# Fitting a helical minibinder to a GAF domain protein

The target was a GAF domain-containing protein from the bacterium Actinoplanes. The site addressed was a patch of helices and strands in which aromatic and aliphatic side chains lay among acidic ones.

Target sequence: MIFTRYPELHDPSRLRDLARVGLDRETPRAYLTELVEQVAVAMDTPFAVITGLLTDAQVFLAGYGPIPAWLGEAGGTPIEWAFCTPMLRNRAARYVNDFTADPEFRDNPLVTIEGVRSYIGAPLISGRGGVLGSICGLDLRPREFGADQLRVVQELAEEAARRLEADAASSSAD

Starting binder, 65 residues: SEKEEYKEILEEIIEELEELKEEYPDYAKAIEAFIDFLKEFIKNVNVKNSEPLINFYEWLAKKIQ

Structure prediction before any mutation:
């Protein structure tokens, strides 16, 4: 079960980082809207999302592409559906070239019903080391992602994390 | 069975969503898309994903109001 697999989700230092950066509050961030489009272009995927990992939900901090209307209005998914939760432990960019062959995610409703087939993403790691969420590209077809795409998505994740930290520093000073 | 119990709960959620759609017309397109998702899900109920989906409905319904 997802909650027993990733106890890091509830790590108090990570939760303090979420609160410090403001990811537990709905706050529009235009710079993430710019970055999420860059992910979709760089990965050549029809969808991209920047996510925050709360404890009960993953929230969409920014999105690109024809996101299903109910998910767009909800602004997130159950935490159990998040593809980036392995990054809480591995702290590294990852891809899945075909989710239907992935034993961890093949029964995920985003795969079985919404038709997500492939994924490439990288963790948003705070200046204090907490994994806040991810930046990712998603496709409805299998892909052949590799090292070049991992390097680029990692660079975009690092930029997103820098912008989140800068934003947090400005808001705290105010 | 556990699958049948979850299916009944999810069918009740669909009925509640039909009511929410009428009550909150600004959300009608999103609610209808969620109903379509749920109708697909109940064709082959996945037990381990049923409770997360029910919890997500409760979270979404609260957010709409």
């Amino acid at each position: 079960m997802i909650f027993t697999r990733y106890p890091e989700l509830h790590d108090p230092s990570r939760l303090r980082d979420l609160a410090r950066v403001g990811l537990d509050r709905e706050t529009p961030r235009a710079y993430l809207t710019e970055l999420v489009e860059q992910v979709a272009v760089a990965m050549d995927t029809p969808f991209a999302v920047i996510t925050g990992l709360l404890t009960d939900a993953q929230v969409f901090l920014a999105g690109y592409g024809p996101i299903p209307a109910w998910l767009g209005e909800a602004g997130g998914t159950p935490i159990e559906w998040a593809f980036c939760t392995p990054m809480l432990r591995n702290r590294a960019a990852r891809y899945v070239n075909d989710f239907t062959a992935d034993p961890e995610f093949r029964d995920n409703p985003l795969v079985t019903i919404e038709g997500v087939r492939s994924y490439i993403g990288a963790p948003l790691i705070s200046g204090r080391g907490g994994v806040l969420g991810s930046i990712c590209g998603l496709d409805l077809r299998p892909r052949e992602f590799g090292a070049d795409q991992l390097r680029v998505v990692q660079e975009l994740a690092e930029e997103a994390a820098r912008r989140l930290e800068a934003d947090a520093a400005s808001s705290s000073a105010d | 069975s556990e699958k049948e119990e979850y299916k009944e709960i999810l069918e009740e959620i669909i009925e509640e969503l039909e009511e929410l759609k009428e009550e909150y017309p600004d959300y009608a397109k999103a609610i209808e898309a969620f109903i379509d998702f749920l109708k697909e899900f109940i064709k082959n109920v996945n037990v381990k994903n049923s409770e997360p989906l029910i919890n997500f409905y409760e979270w979404l319904a609260k957010k709409i109001q």

All structures described here were predicted, and every verdict on binding was computed from them rather than measured.

On the target, helical residues W70, A74, W81, P109 and I113 offered nonpolar surface, as did the strand from G76 to P78, while E26, E73 and D107 supplied negative charge. The binder met this site mainly with its second and third helices. Each step made substitutions in the best design so far, called the template. Below, residues belong to the binder unless marked as the target's.

## The third helix and its neighbours

Step 1 combined Y27→F, F56→R and L60→R. Loop residue Y27 had rested against target E73. In helix 3, F56 had covered target W70, A74 and G76 to P78, and L60 had touched target A74. The substitutions were predicted to make the binder far less potent than the template, and no reliable bound arrangement emerged. Placing two charged arginines against nonpolar surface was a plausible cause, although the three changes could not be separated.

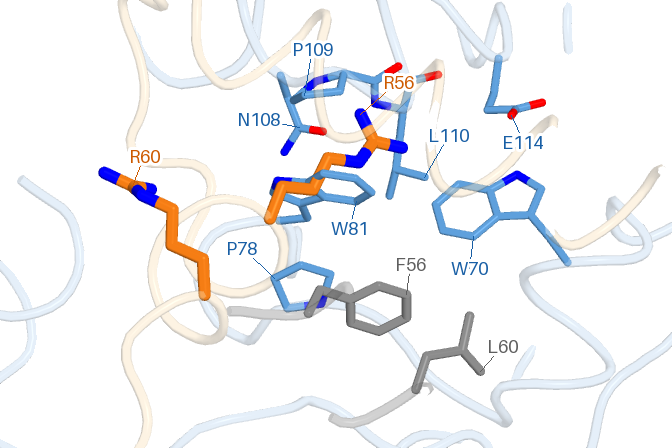
F56→R and L60→R near target W70, P78, W81 and P109, with old side chains gray, new ones orange and target residues blue. Each close-up shows one of several predicted models, with close polar atoms joined by dashes; a bond that most other predictions lack is treated as absent in the text.

Step 2 made E40→A, F56→Q and W59→M. Besides the broad contact of F56, this involved E40 in helix 2, which had leaned on target I113, and W59, which had met target A74. The computed effect was strongly unfavorable, leaving the binder's position uncertain. Removing two aromatic rings may have stripped helix 3 of much of its contact surface, though E40→A could also have contributed.

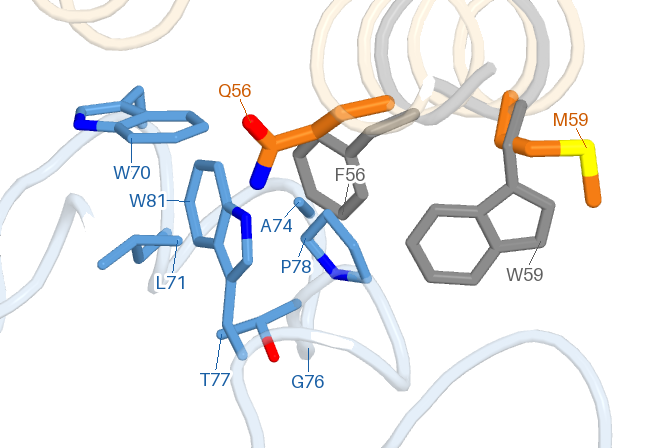
F56→Q and W59→M overlaid on the template, beside target W70, A74, P78 and W81.

## The loop and the paired helices

Step 3 introduced D26→S at a loop position with no lasting target contact. The substitution was notable for leaving predicted binding about where it was. Serine also stayed clear of the target, which probably explained the indifference, although N49 gained a hydrogen bond to target W81. The template was retained.

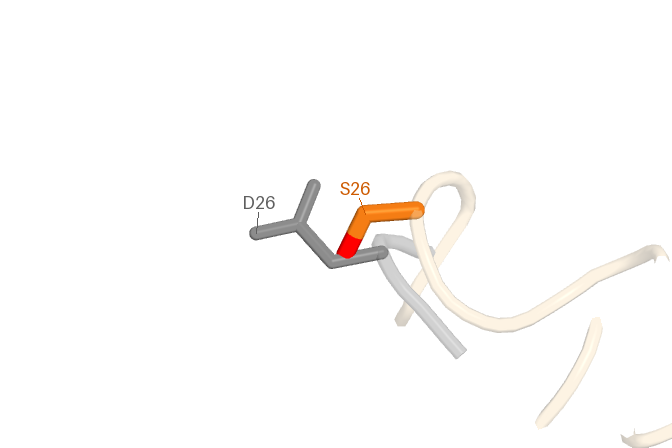
D26→S, with no target residue near enough to be drawn.

Step 4 joined A33→G, L53→G and K63→Y. A33 had touched target W70, and L53 target W81. K63 had formed a salt bridge with target E26 and a hydrogen bond to the backbone of target A74. Modelling estimated that the set greatly diminished binding, and it gave no dependable complex. Glycine removes side-chain packing and destabilizes helices, while tyrosine lacks the charge for a salt bridge, so any of the three might have been responsible.

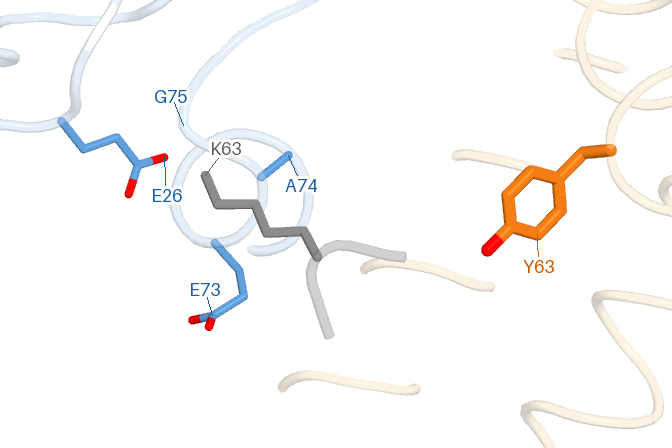
K63→Y overlaid on the template, near target E26, E73, A74 and G75.

Step 5 made Y27→H alone, replacing the ring that lay against target E73. By prediction this was likely an improvement, and the variant became the template. H27 kept that contact and added a hydrogen bond to the glutamate. Elsewhere, P52 reached target P78, and N49 exchanged its hydrogen bond to the backbone of target D107 for one to target W81. The smaller ring may have placed a donor at a better distance from the carboxylate.

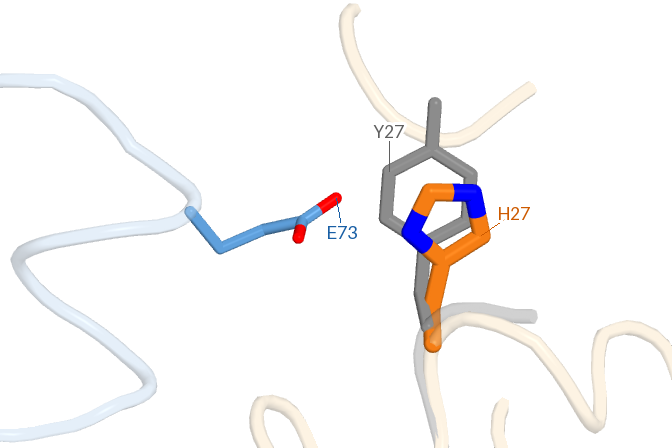
Y27→H beside target E73.

Step 6 tried F34→W in helix 2, where phenylalanine had packed against target W70. The variant was expected to be less potent than the template. W34 contacted target A74 instead, H27 lost its hold on target E73, and F37 left target P109, while F56 and W59 reached target A57. The larger ring apparently could not fit without disturbing its neighbours.

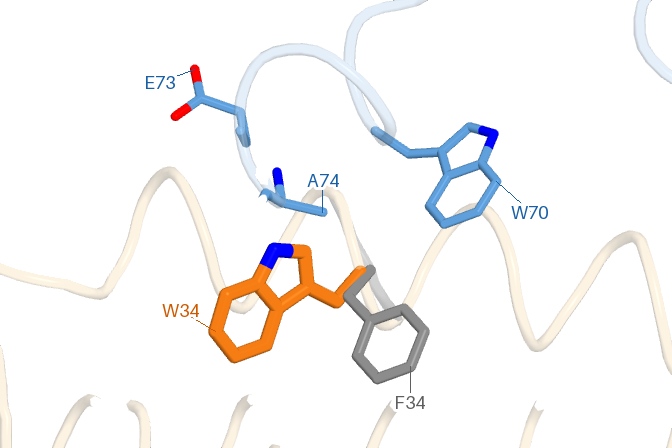
F34→W among target W70, E73 and A74.

## The edges of the nonpolar patch

Step 7 made N49→V in helix 3. The asparagine had hydrogen-bonded to target W81 and touched target P109. The modelled effect on binding was severely unfavorable, with no trustworthy placement of the binder. Valine has no polar side-chain group, and this position may have needed one to interact with the target or with water.

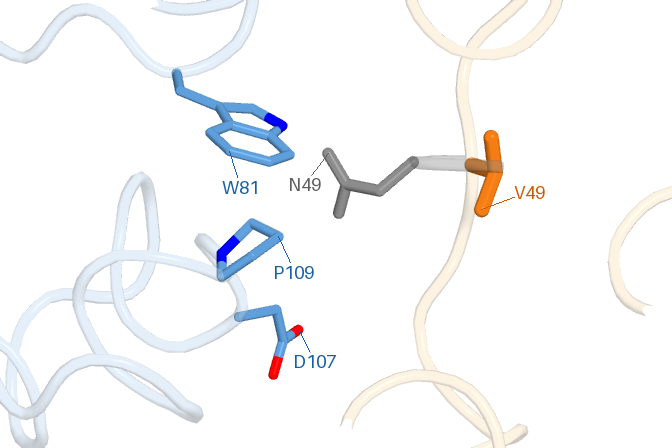
N49→V overlaid on the template, near target W81, D107 and P109.

Step 8 tested E40→H, at the residue lying against target I113. It deserved attention because it sharply impaired predicted binding. No credible complex remained to show why. Possibly the flexible glutamate could lay its methylene groups on the isoleucine while keeping its charge in water, an arrangement that a rigid ring could not copy.

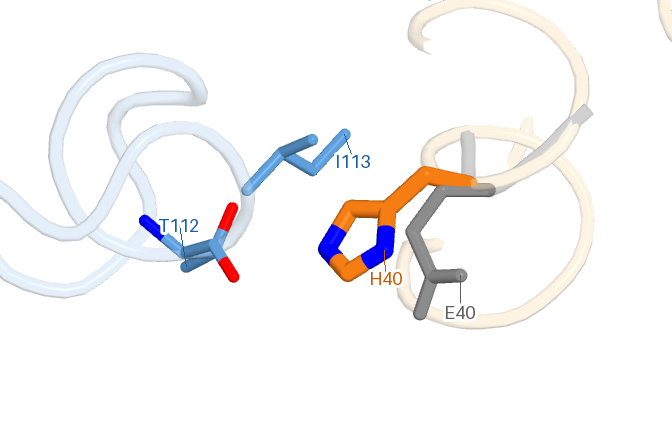
E40→H overlaid on the template, beside target T112 and I113.

Step 9 introduced A30→K in helix 2, where alanine had sat against target A69 and E73. The calculation indicated diminished binding. K30 still touched target E73 but formed no salt bridge, and H27 lost both its packing and its hydrogen bond there. F37 also left target P109, and new contacts with target A57 and D107 did not compensate. The long side chain probably crowded a close approach, despite the opposite charge nearby.

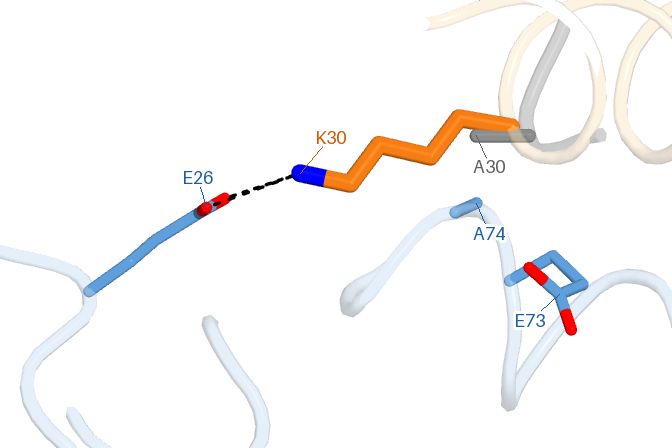
A30→K near target E26, E73 and A74.

Step 10 returned to the contact with target I113 through E40→N. This was likely a setback for predicted binding. N40 only grazed the isoleucine, and helix 3 lost contacts with target E73, A74 and P78, although N49 regained its bond to the backbone of target D107. As with histidine, the result suggested that glutamate's reach, flexibility or charge mattered. The template still carried only Y27→H.

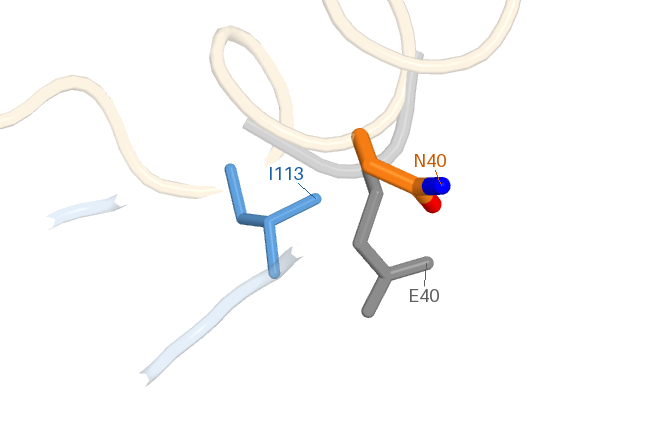
E40→N beside target I113.

## The first helix and the length of the third

Step 11 paired E8→K with I64→V. E8, in helix 1, had made no persistent target contact, and I64 had only brushed target E73. The pair was predicted to render the binder more potent, and both substitutions entered the template. Neither new residue held a contact. W59 moved from target A74 to target A57 and V59, while N49 lost its bond to target W81 and P52 left target P78. These contacts did not explain the gain.

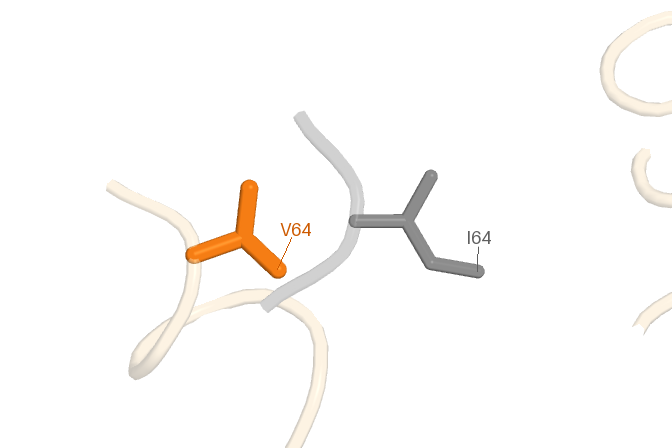
I64→V, with no target residue close enough to appear.

Step 12 combined E40→M, E51→V and F56→V. E40 had touched target I113, E51 had had no regular partner, and F56 had spanned target A57, A74 and G76 to P78. The predicted effect was heavily unfavorable, and the binder could not be placed with confidence. Valine covers much less surface than phenylalanine and suits helices poorly, but the loss of E40 was also a plausible cause.

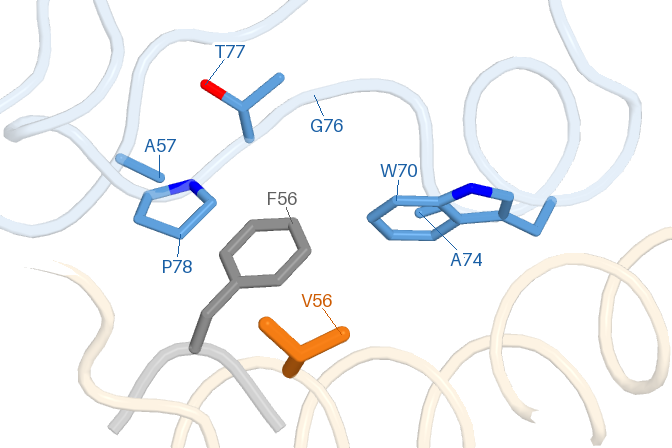
F56→V overlaid on the template, facing target A57, W70, A74 and G76 to P78.

Step 13 brought together D26→S, N44→D and N49→T. The two loop residues had lacked stable target contacts, and N49 by now only skimmed target D107 and P109. The combination merited a look because it greatly improved predicted binding, and it became the template.

The binder shifted on the site. T49 packed against target T112 and I113, P52 met target P109, and A33 moved from target W70 to target A69 and E73. H27 lost its hydrogen bond to target E73, and F37 left target W81. Since S26 and D44 made no steady contacts, and D26→S had earlier been neutral, threonine was an attractive explanation: it resembles valine in shape but retains a polar hydroxyl. No variant isolated it, however, so the credit belonged to the set.

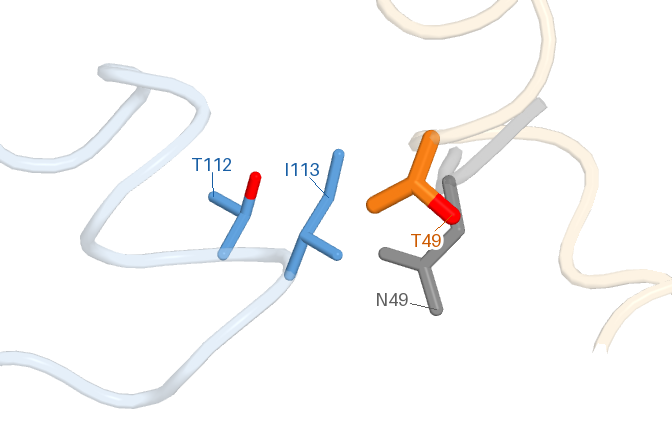
N49→T beside target T112 and I113.

## The face against the target's tryptophans

Step 14 made K48→R, L53→M and K62→Y. K48 had formed a salt bridge with target D107, L53 had nestled against target W70 and I113, and K62 had lightly touched target D56. Modelling estimated a steep loss of binding and yielded no convincing complex. Although arginine preserved charge and methionine preserved nonpolar character, their altered shapes may have fitted poorly. A contribution from the tyrosine could not be excluded.

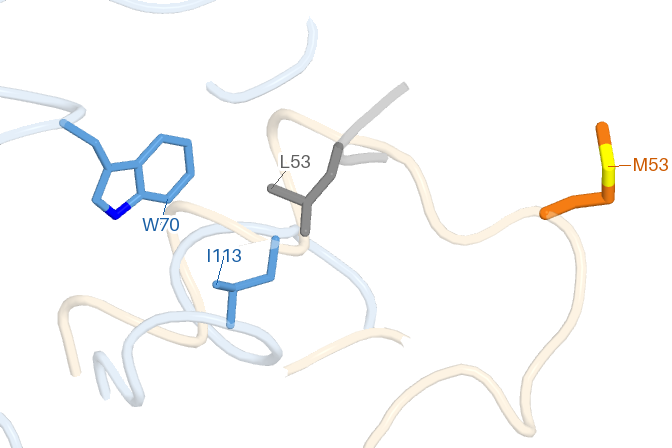
L53→M overlaid on the template, against target W70 and I113.

Step 15 tested F56→L alone. In the shifted interface, the ring had contacted target W70, L71, P78 and W81. The prediction marked this as a likely major setback, with no well-defined bound position. Leucine is also hydrophobic, so the size and flat aromatic face of phenylalanine probably mattered. That reading agreed with the earlier combinations containing arginine, glutamine or valine here.

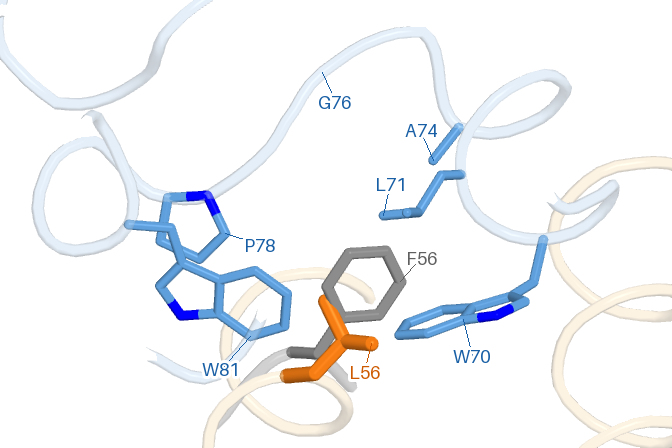
F56→L among target W70, L71, P78 and W81.

Step 16 introduced L60→N, at a residue that had made only glancing contact with target A74. The variant was expected to be far less potent than the template, and its placement was unreliable. So slight a contact did not account for the loss. Leucine may instead have supported the binder's own helical packing, a role ill suited to polar asparagine.

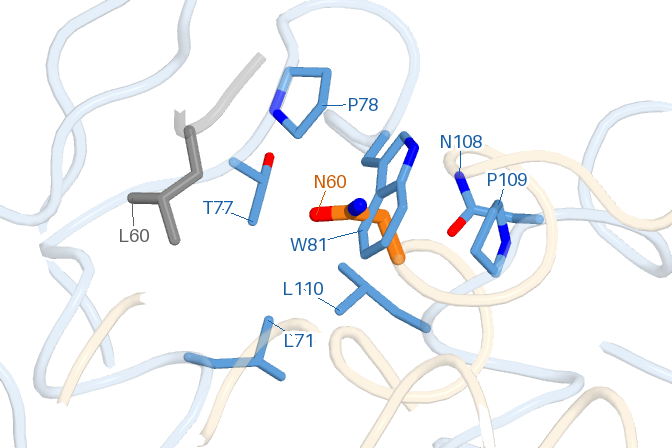
L60→N overlaid on the template, with target L71, P78, W81 and P109.

## The assembled interface

The best design was the template from step 13. It carried E8→K, D26→S, Y27→H, N44→D, N49→T and I64→V, and it was predicted to bind far better than the starting design, through a confidently modelled interface.

Final sequence: SEKEEYKKILEEIIEELEELKEEYPSHAKAIEAFIDFLKEFIKDVNVKTSEPLINFYEWLAKKVQ

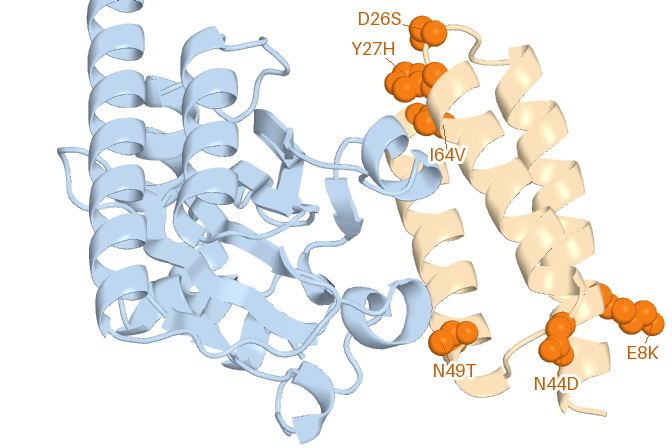
The whole final complex, with the target pale blue, the binder pale orange and side chains that differ from the start as orange spheres.

The predictions favored an aromatic and aliphatic centre. F34, F37, L53 and F56 gathered around target W70, while W59 covered target A57, A74 and the strand from G76 to P78. Single substitutions supported phenylalanine at both 34 and 56, where tryptophan and leucine, respectively, fared worse. Small alanines at 30 and 33 lay close against target E73.

Around that centre, the favored design placed threonine at 49 against target T112 and I113, proline at 52 against target P109, and lysines at 48 and 63 in salt bridges with target D107 and E26, respectively, although none of these was tested alone. Histidine was preferred to tyrosine at 27, and glutamate to histidine or asparagine at 40, but both preferences were established before the binder shifted.

The predictions argued against adding bulk at 30 or 34, giving up the ring at 56, putting valine at 49, or replacing the leucine at 60 with a small polar residue. More tentatively, they disfavored glycine in the contacting helices and charged side chains against the nonpolar centre of the site.